# Fitting a minibinder to a Spore coat protein U/FanG domain

The target is a Spore coat protein U/FanG domain-containing protein from an Acidobacteriota bacterium.

Target sequence: MMQGRGSEFMMRYSSLLIAACLVVSATAYGASNTSPLEINAVVVANCQIVTSDLAFGAYDPLVEHATRELDGSAQVTMLCTRSSRAEIIIDSGRNPLGISRSLSGGTQHVSYQLYRDAGRTQVWGSAGNALQFVSNGVARPQQFVVYGRIPPGQEVASGVYTDVVTATVEF

Starting binder, 63 residues: QRKRKRKTSEISVYFLVAPSGEAREEEAEYERELAERSREKQRLFERMLSRQNGDDDEDDDDQ

Modelled complex:
């Protein structure tokens, strides 16, 4: 005892077949609506600094360095974001001596200086004596040489003479 | 005015005044200390590079 519904649903075919000759000129538009997306990013200026120590070696005030200066060097390695304007200052150290610097052996001191140039004519300090540079970017570290000099003729006792200077990059 | 950022690194500067002959061991000791300090600074630099590939570093140099 199961009866399907009547076949009266078939009358819709004759209506659809006659209407099929109507050209529905609905071109299926791939309608494309676009809106610009503004994507913004800010590259923040940043720097990293690493320094080597400066070992002058042996100073012989009686013979070699009675009349000859003792020269040495250290390196400052910079890694900054590209096109950052920056400057590197070096402070007067733990043993400042007027416009100069000194190394301490405890009770005695030896004057020395730090320079930006190999000819040792441009003191490396702060303010107007900073090293200014523009960054090459983070893929290529930049190296700068710290040129040091201990003038001759400084009579001091045997021992180790030390100072500490702080290199600062401002950016 | 814009706020400027600062990063620092220390340079130990030293030399030896010694009588001839007796200073060699002292000089060698300081050269070893230099080499060790240089290795430590290199490791610090490499850690800084690794942190740049990680999260953003905040400005932290107002000391």
């Amino acid at each position: 005892m199961m009866q399907g519904r009547g076949s009266e649903f078939m009358m819709r075919y004759s209506s659809l077949l006659i209407a099929a000759c109507l050209v529905v000129s609905a071109t299926a538009y791939g309608a494309s609506n676009t809106s610009p997306l503004e994507i913004n990013a800010v590259v923040v200026a940043n720097c990293q600094i690493v320094t080597s120590d400066l070992a002058f070696g042996a100073y012989d005030p009686l013979v070699e360095h009675a009349t000859r200066e003792l020269d040495g060097s250290a390196q400052v390695t910079m890694l900054c974001t590209r096109s950052s304007r920056a400057e590197i200052i070096i402070d007067s150290g733990r043993n400042p001596l007027g416009i100069s610097r000194s190394l301490s052996g405890g009770t005695q001191h030896v004057s020395y200086q730090l320079y930006r140039d190999a000819g040792r004519t441009q003191v490396w300090g702060s303010a107007g004596n900073a090293l200014q540079f523009v960054s090459n970017g983070v893929a290529r570290p930049q190296q700068f040489v710290v040129y040091g000099r201990i003038p001759p003729g400084q009579e001091v006792a045997s021992g180790v003479y030390t100072d500490v200077v702080t290199a600062t990059v401002e950016f | 005015q814009r706020k400027r950022k600062r990063k620092t690194s220390e340079i130990s500067v030293y030399f030896l005044v010694a009588p001839s002959g007796e200073a060699r061991e002292e000089e060698a000791e300081y050269e070893r200390e230099l080499a060790e300090r240089s290795r430590e600074k290199q490791r610090l630099f490499e850690r800084m590079l690794s942190r740049q590939n990680g999260d953003d570093d905040e400005d932290d140099d107002d000391q």

Binder residues 5 to 17 form a strand that hydrogen-bonds to two target segments, roughly A45 to Y59 and G159 to F171. Several of its side chains face hydrophobic target residues, and a binder helix lies alongside. All structures here are modeled, so every effect on binding is a prediction rather than a measurement.

Each round mutates the baseline, the best design so far, and is compared with it.

## The strand and its flanks

Round 1 combines A18→V, L49→I and Q52→I. Binder A18 grazes target Y59 and S158, while L49 rests on target L79 and Q52 brushes it. The set is predicted to be tolerated, without gain, and the baseline stays. The variant cannot be placed reliably, so its contacts are unknown.

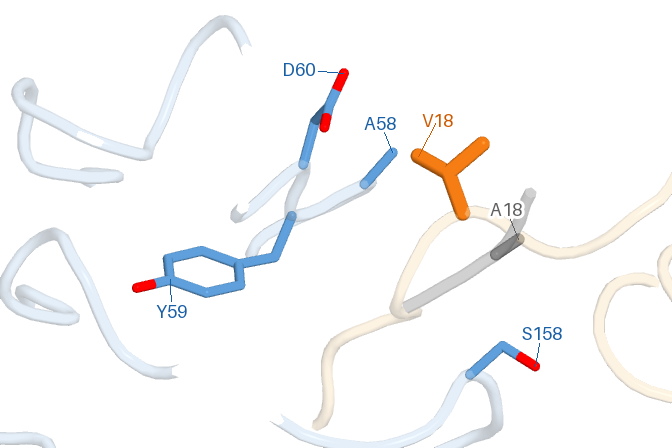
A18→V near target Y59 and S158, with the old side chain gray, the new one orange and target residues blue. Throughout, dashed lines are the polar contacts of just the one model drawn; the text counts only contacts that most of the models share.

Round 2 makes I11→E, L16→F and E27→D. Binder I11 packs against target T51, D53 and V165, L16 meets target V160, and E27 skims target A58. This variant is predicted to bind worse. Its pose is uncertain; putting charge in a partly hydrophobic site may be costly, but no mutation is isolated.

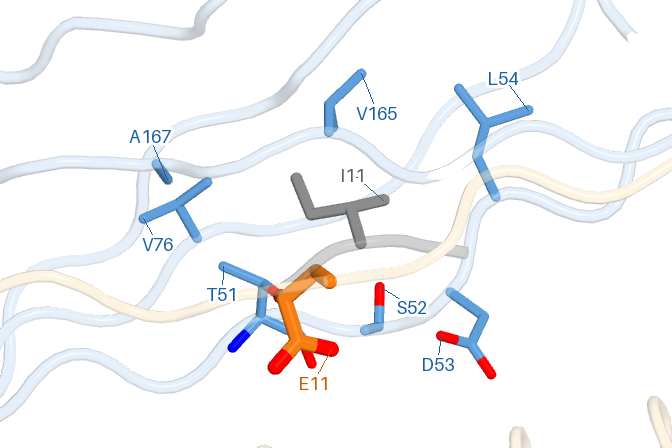
I11→E beside target T51, D53 and V165.

Round 3 pairs R4→Y with K7→N. Binder R4 hydrogen-bonds to the backbone of target E170, and K7 lies against target F171. The predicted effect is neutral, leaving the baseline in place. No dependable model shows the new contacts.

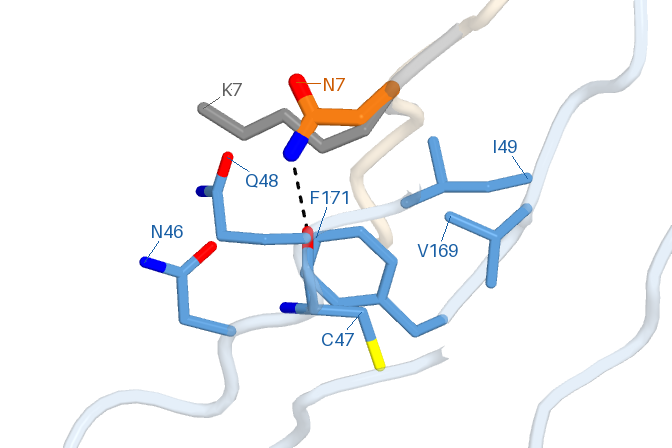
K7→N near target C47, V169 and F171.

Round 4 tests D57→N, in a second binder helix, where the aspartate has no lasting target contact. Predicted binding is about the same, and the mutation is not kept. The pose is unresolved, though the result suits a position outside the interface.

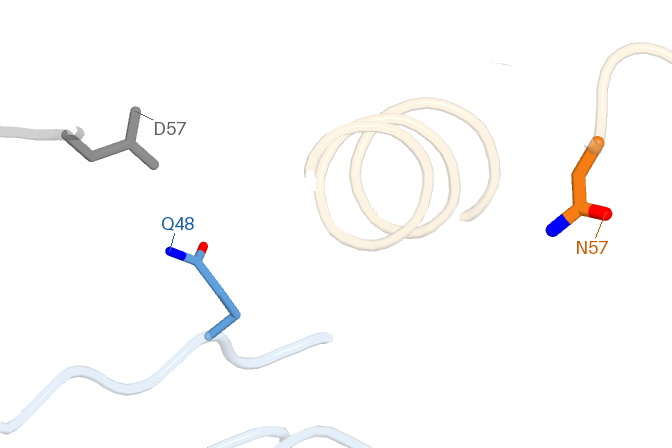
D57→N with target Q48, the variant superimposed on the earlier design's pose.

Round 5 makes V17→A at the strand's end, where valine touches target P61, A157, S158 and Y161. The mutation is predicted to be advantageous and enters the baseline. Alanine keeps the packing with target Y161 and the backbone bond to target G159, while binder L16 and Y30 leave target V160. Lost contacts do not explain a gain; perhaps a smaller side chain lets the strand settle more easily.

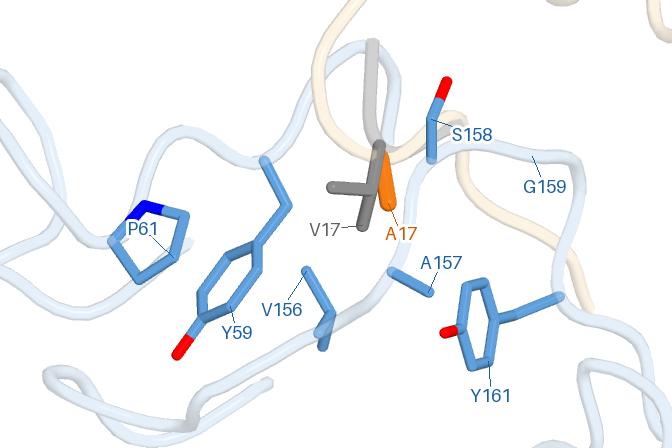
V17→A among target P61, S158, G159 and Y161.

## The central strand and neighboring helix

Round 6 introduces I11→Q and E27→Q. Binder I11 sits against target T51, D53 and V165, and E27 now grazes target V160. The pair is computed to be strongly unfavorable. No reliable pose emerges, but both polar replacements of I11 accompany losses, suggesting a need for hydrophobic packing. Both variants also change E27, so the cause remains open.

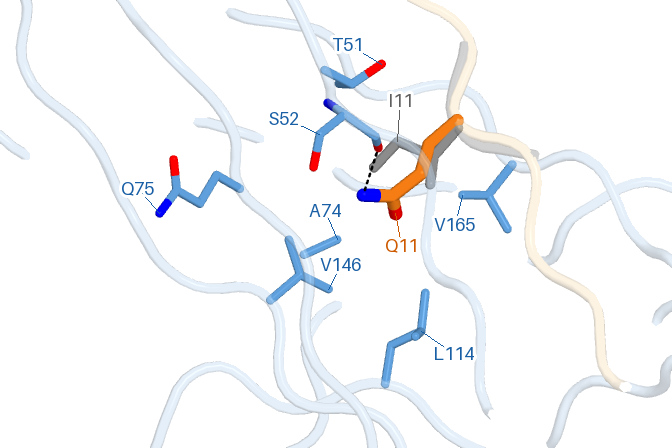
I11→Q with target T51, A74, V146 and V165.

Round 7 combines E10→A and F15→M. Binder E10 forms a salt bridge with target R94 and touches target V164. Binder F15 occupies a pocket of target Y59, L103, V110, I150 and Y161. The pair is predicted to be tolerated but is not adopted. Alanine loses both side-chain contacts, while methionine keeps the pocket contacts and adds target F56. A flexible hydrophobic chain can apparently stand in for the ring.

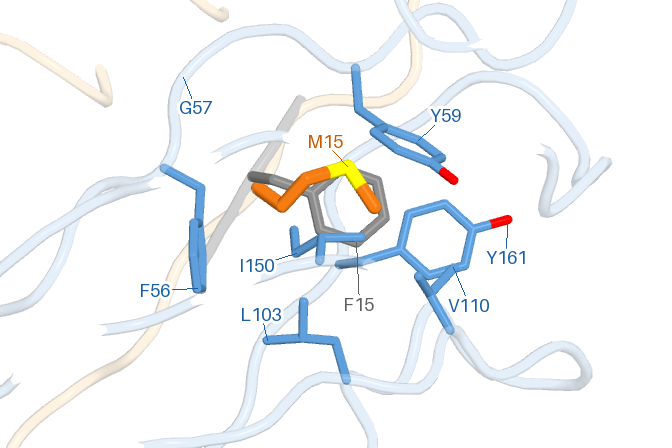
F15→M among target F56, Y59, L103 and Y161.

Round 8 tries E10→S, again at the salt bridge, with Y14→H, where tyrosine contacts target L54, A55 and T162. The predicted effect is negative. Serine loses target R94 and V164, and histidine stops packing against target L54. Since round 7 tolerates losing the bridge, the smaller, more polar ring is the likelier cause, though serine may contribute.

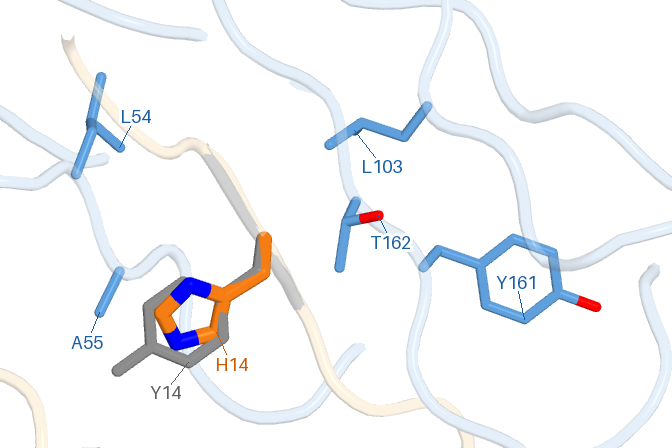
Y14→H beside target L54, A55 and T162.

Round 9 alters the binder helix with E26→K, L34→M and L49→G. The original residues touch target V160, D53 and L79, respectively. The combination is expected to reduce affinity. The first two contacts become marginal and the third disappears. Glycine may also destabilize the helix, but the effects cannot be separated.

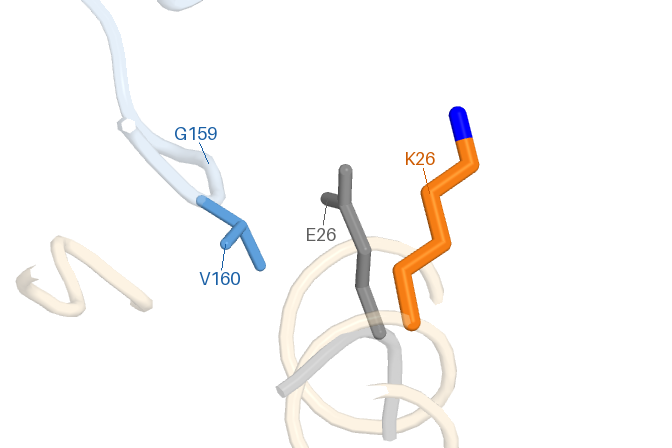
E26→K near target G159 and V160.

Round 10 makes R4→H and Y14→F. Binder R4 contacts target E170, and Y14 lies against target L54, A55 and T162. The variant is predicted to bind better and becomes the baseline. Histidine has no steady partner; phenylalanine keeps its backbone bonds and its packing with target A55 and T162. Binder P19 gains target L62 and S158, and binder S20 bonds to target D60. A less polar ring or a better-seated loop could help, although neither mutation is tested alone.

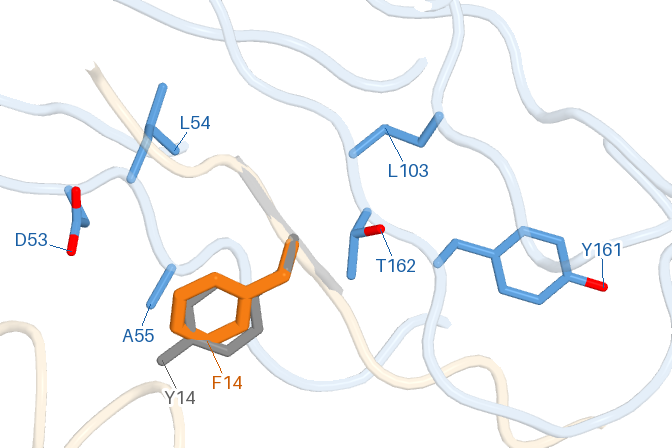
Y14→F with target L54, A55 and T162.

## Strand pockets and adjoining loops

Round 11 pairs K5→R with F15→I. Binder K5 bonds to the backbone of target A45 and rests on target F171, while F15 fills its hydrophobic pocket. The pair is predicted to be highly damaging. Both replacements keep their contacts, arginine adding target V44 and isoleucine target F56, but binder A17 and P19 lose packing. Isoleucine branches close to the backbone and may fit the pocket awkwardly, though arginine could share responsibility.

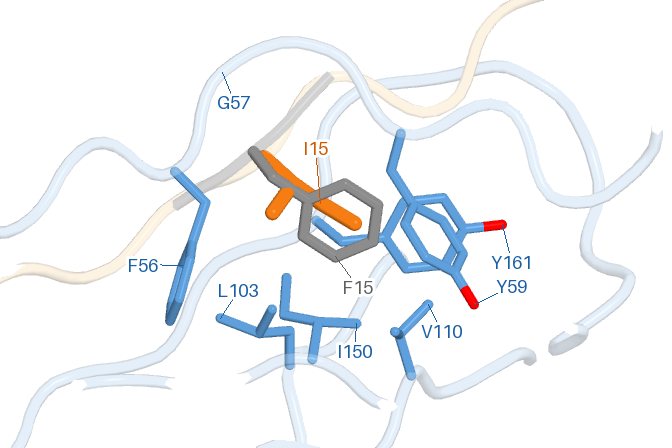
F15→I among target F56, Y59, V110 and Y161.

Round 12 combines K5→R, beside target A45 and F171, with A18→N, where alanine makes a backbone bond to target Y59. The predicted effect is strongly negative. Arginine loses the bond to target A45. Asparagine gains target V156 and S158, while binder A17 and P19 both lose that serine. Disturbance at either end of the strand could account for the result.

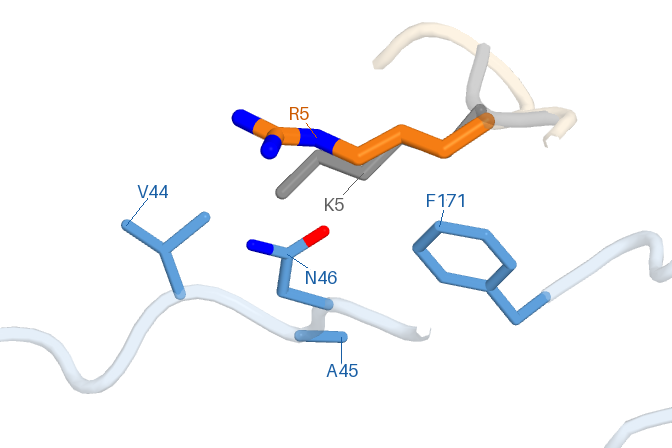
K5→R near target V44, A45 and F171.

Round 13 makes K7→I and F45→L. Binder K7 leans on target F171, and F45 covers target V50 and T77. This variant is predicted to bind far worse. Isoleucine adds target C47 and I49, but leucine loses target V50, and binder P19 and S20 lose contacts. The new packing may fail to offset a looser helix and loop.

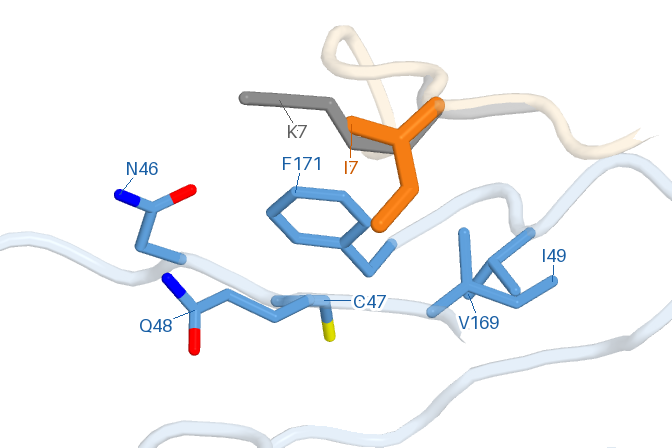
K7→I beside target C47, I49 and F171.

Round 14 tests S9→D alone. The serine nestles against target I49 and T51, hydrogen-bonding to the latter. The mutation is expected to reduce affinity sharply. Aspartate retains the hydrogen bonds but loses target I49, suggesting that this site poorly accommodates a larger, charged group.

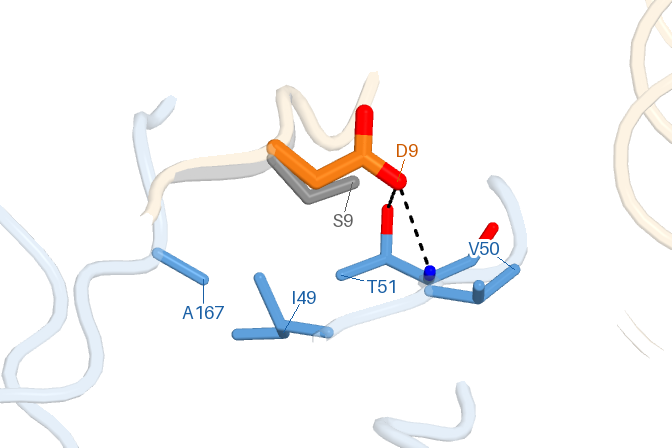
S9→D with target I49, T51 and A167.

Round 15 introduces R6→K and K41→M. Binder R6 touches target T168 and forms a salt bridge with target E170. Binder K41 pairs with target D53 and bonds to the backbone of target T51. Together the mutations are computed to be very unfavorable. There is no trustworthy pose, but methionine cannot form a salt bridge, and lysine may not reproduce arginine's reach.

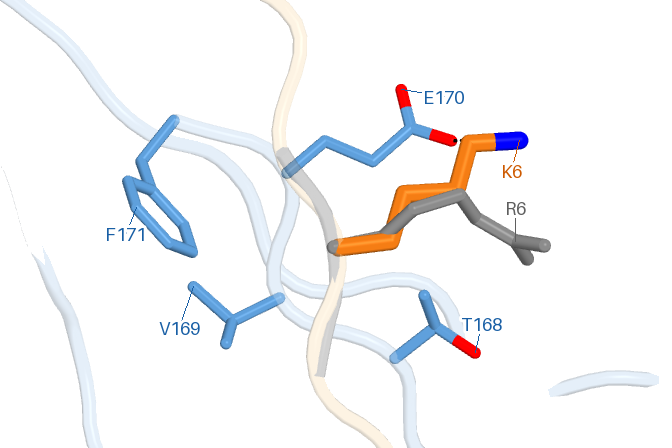
R6→K near target T168 and E170.

Round 16 combines K3→H, S12→M and A18→N. Binder K3 has no stable partner, S12 touches target D53, and A18 makes its backbone bond to target Y59. The set is expected to enhance affinity and is carried forward. Histidine brushes target F171, the other two keep their predecessors' contacts, and binder P19 gains target P61. These small shifts do not clearly explain the improvement. Because A18→N appears here too, K5→R becomes the likelier liability in round 12.

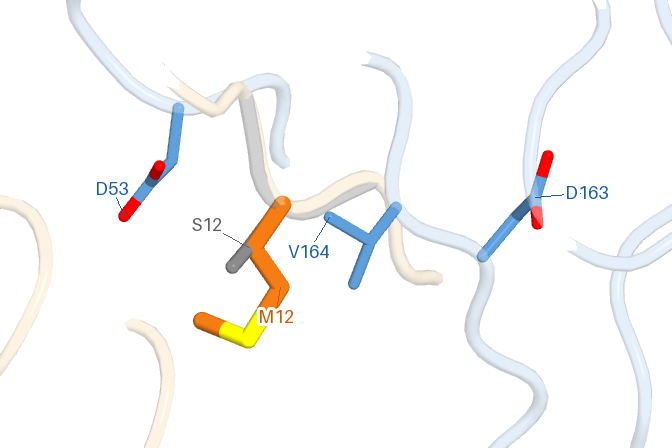
S12→M beside target D53, D163 and V164.

Round 17 tests F15→I alone, in the pocket of target Y59, L103, V110, I150 and Y161. It is predicted to be severely damaging. Isoleucine retains those neighbors and adds target F56, while binder L16, A17 and P19 each lose some packing. Since methionine is tolerated in round 7, shape probably matters here as well as hydrophobicity. This mutation could by itself explain round 11.

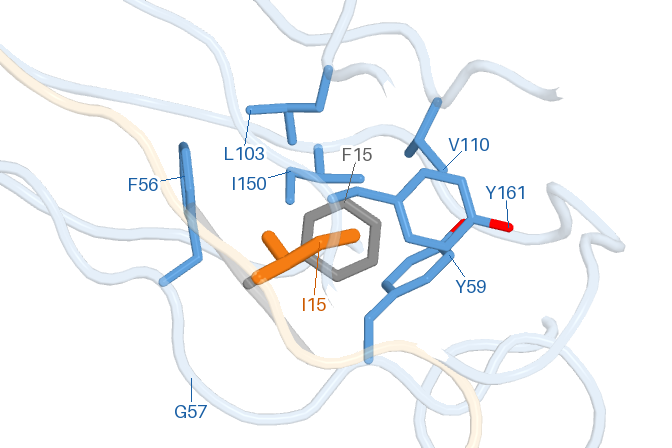
F15→I with target Y59, L103, I150 and Y161.

## The whole interface

The best design comes from round 16 and is predicted to bind far better than the start, with a confidently modeled interface. It carries K3→H, R4→H, S12→M, Y14→F, V17→A and A18→N.

Final binder: QRHHKRKTSEIMVFFLANPSGEAREEEAEYERELAERSREKQRLFERMLSRQNGDDDEDDDDQ

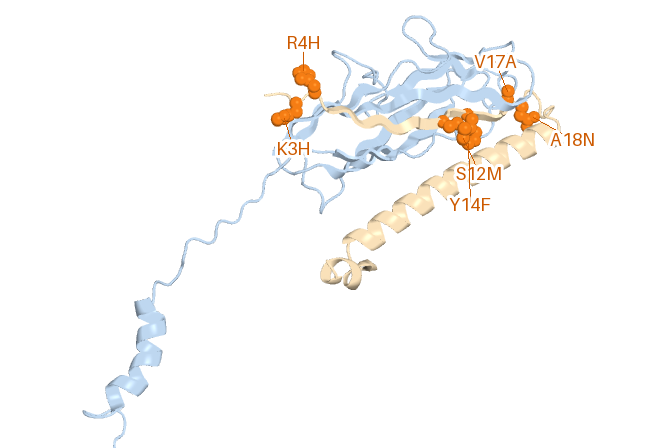
The final complex, with the target pale blue, the binder pale orange and side chains that differ from the start as orange spheres.

The predictions favor a binder strand with backbone bonds along both edges and hydrophobic side chains at 11, 13 and 15, although V13 is never varied. Position 15 suits phenylalanine or flexible methionine, position 9 a small, uncharged serine, and position 17 alanine over valine. Binder F14 and M12 are favored only as parts of combined changes. Grouped mutations also support keeping binder K5, the salt bridges from R6 and K41, and the helix packing of F45 and L49.

The models argue most directly against aspartate at binder position 9 and isoleucine at 15, and less directly against polar residues at 11, histidine at 14 and arginine at 5.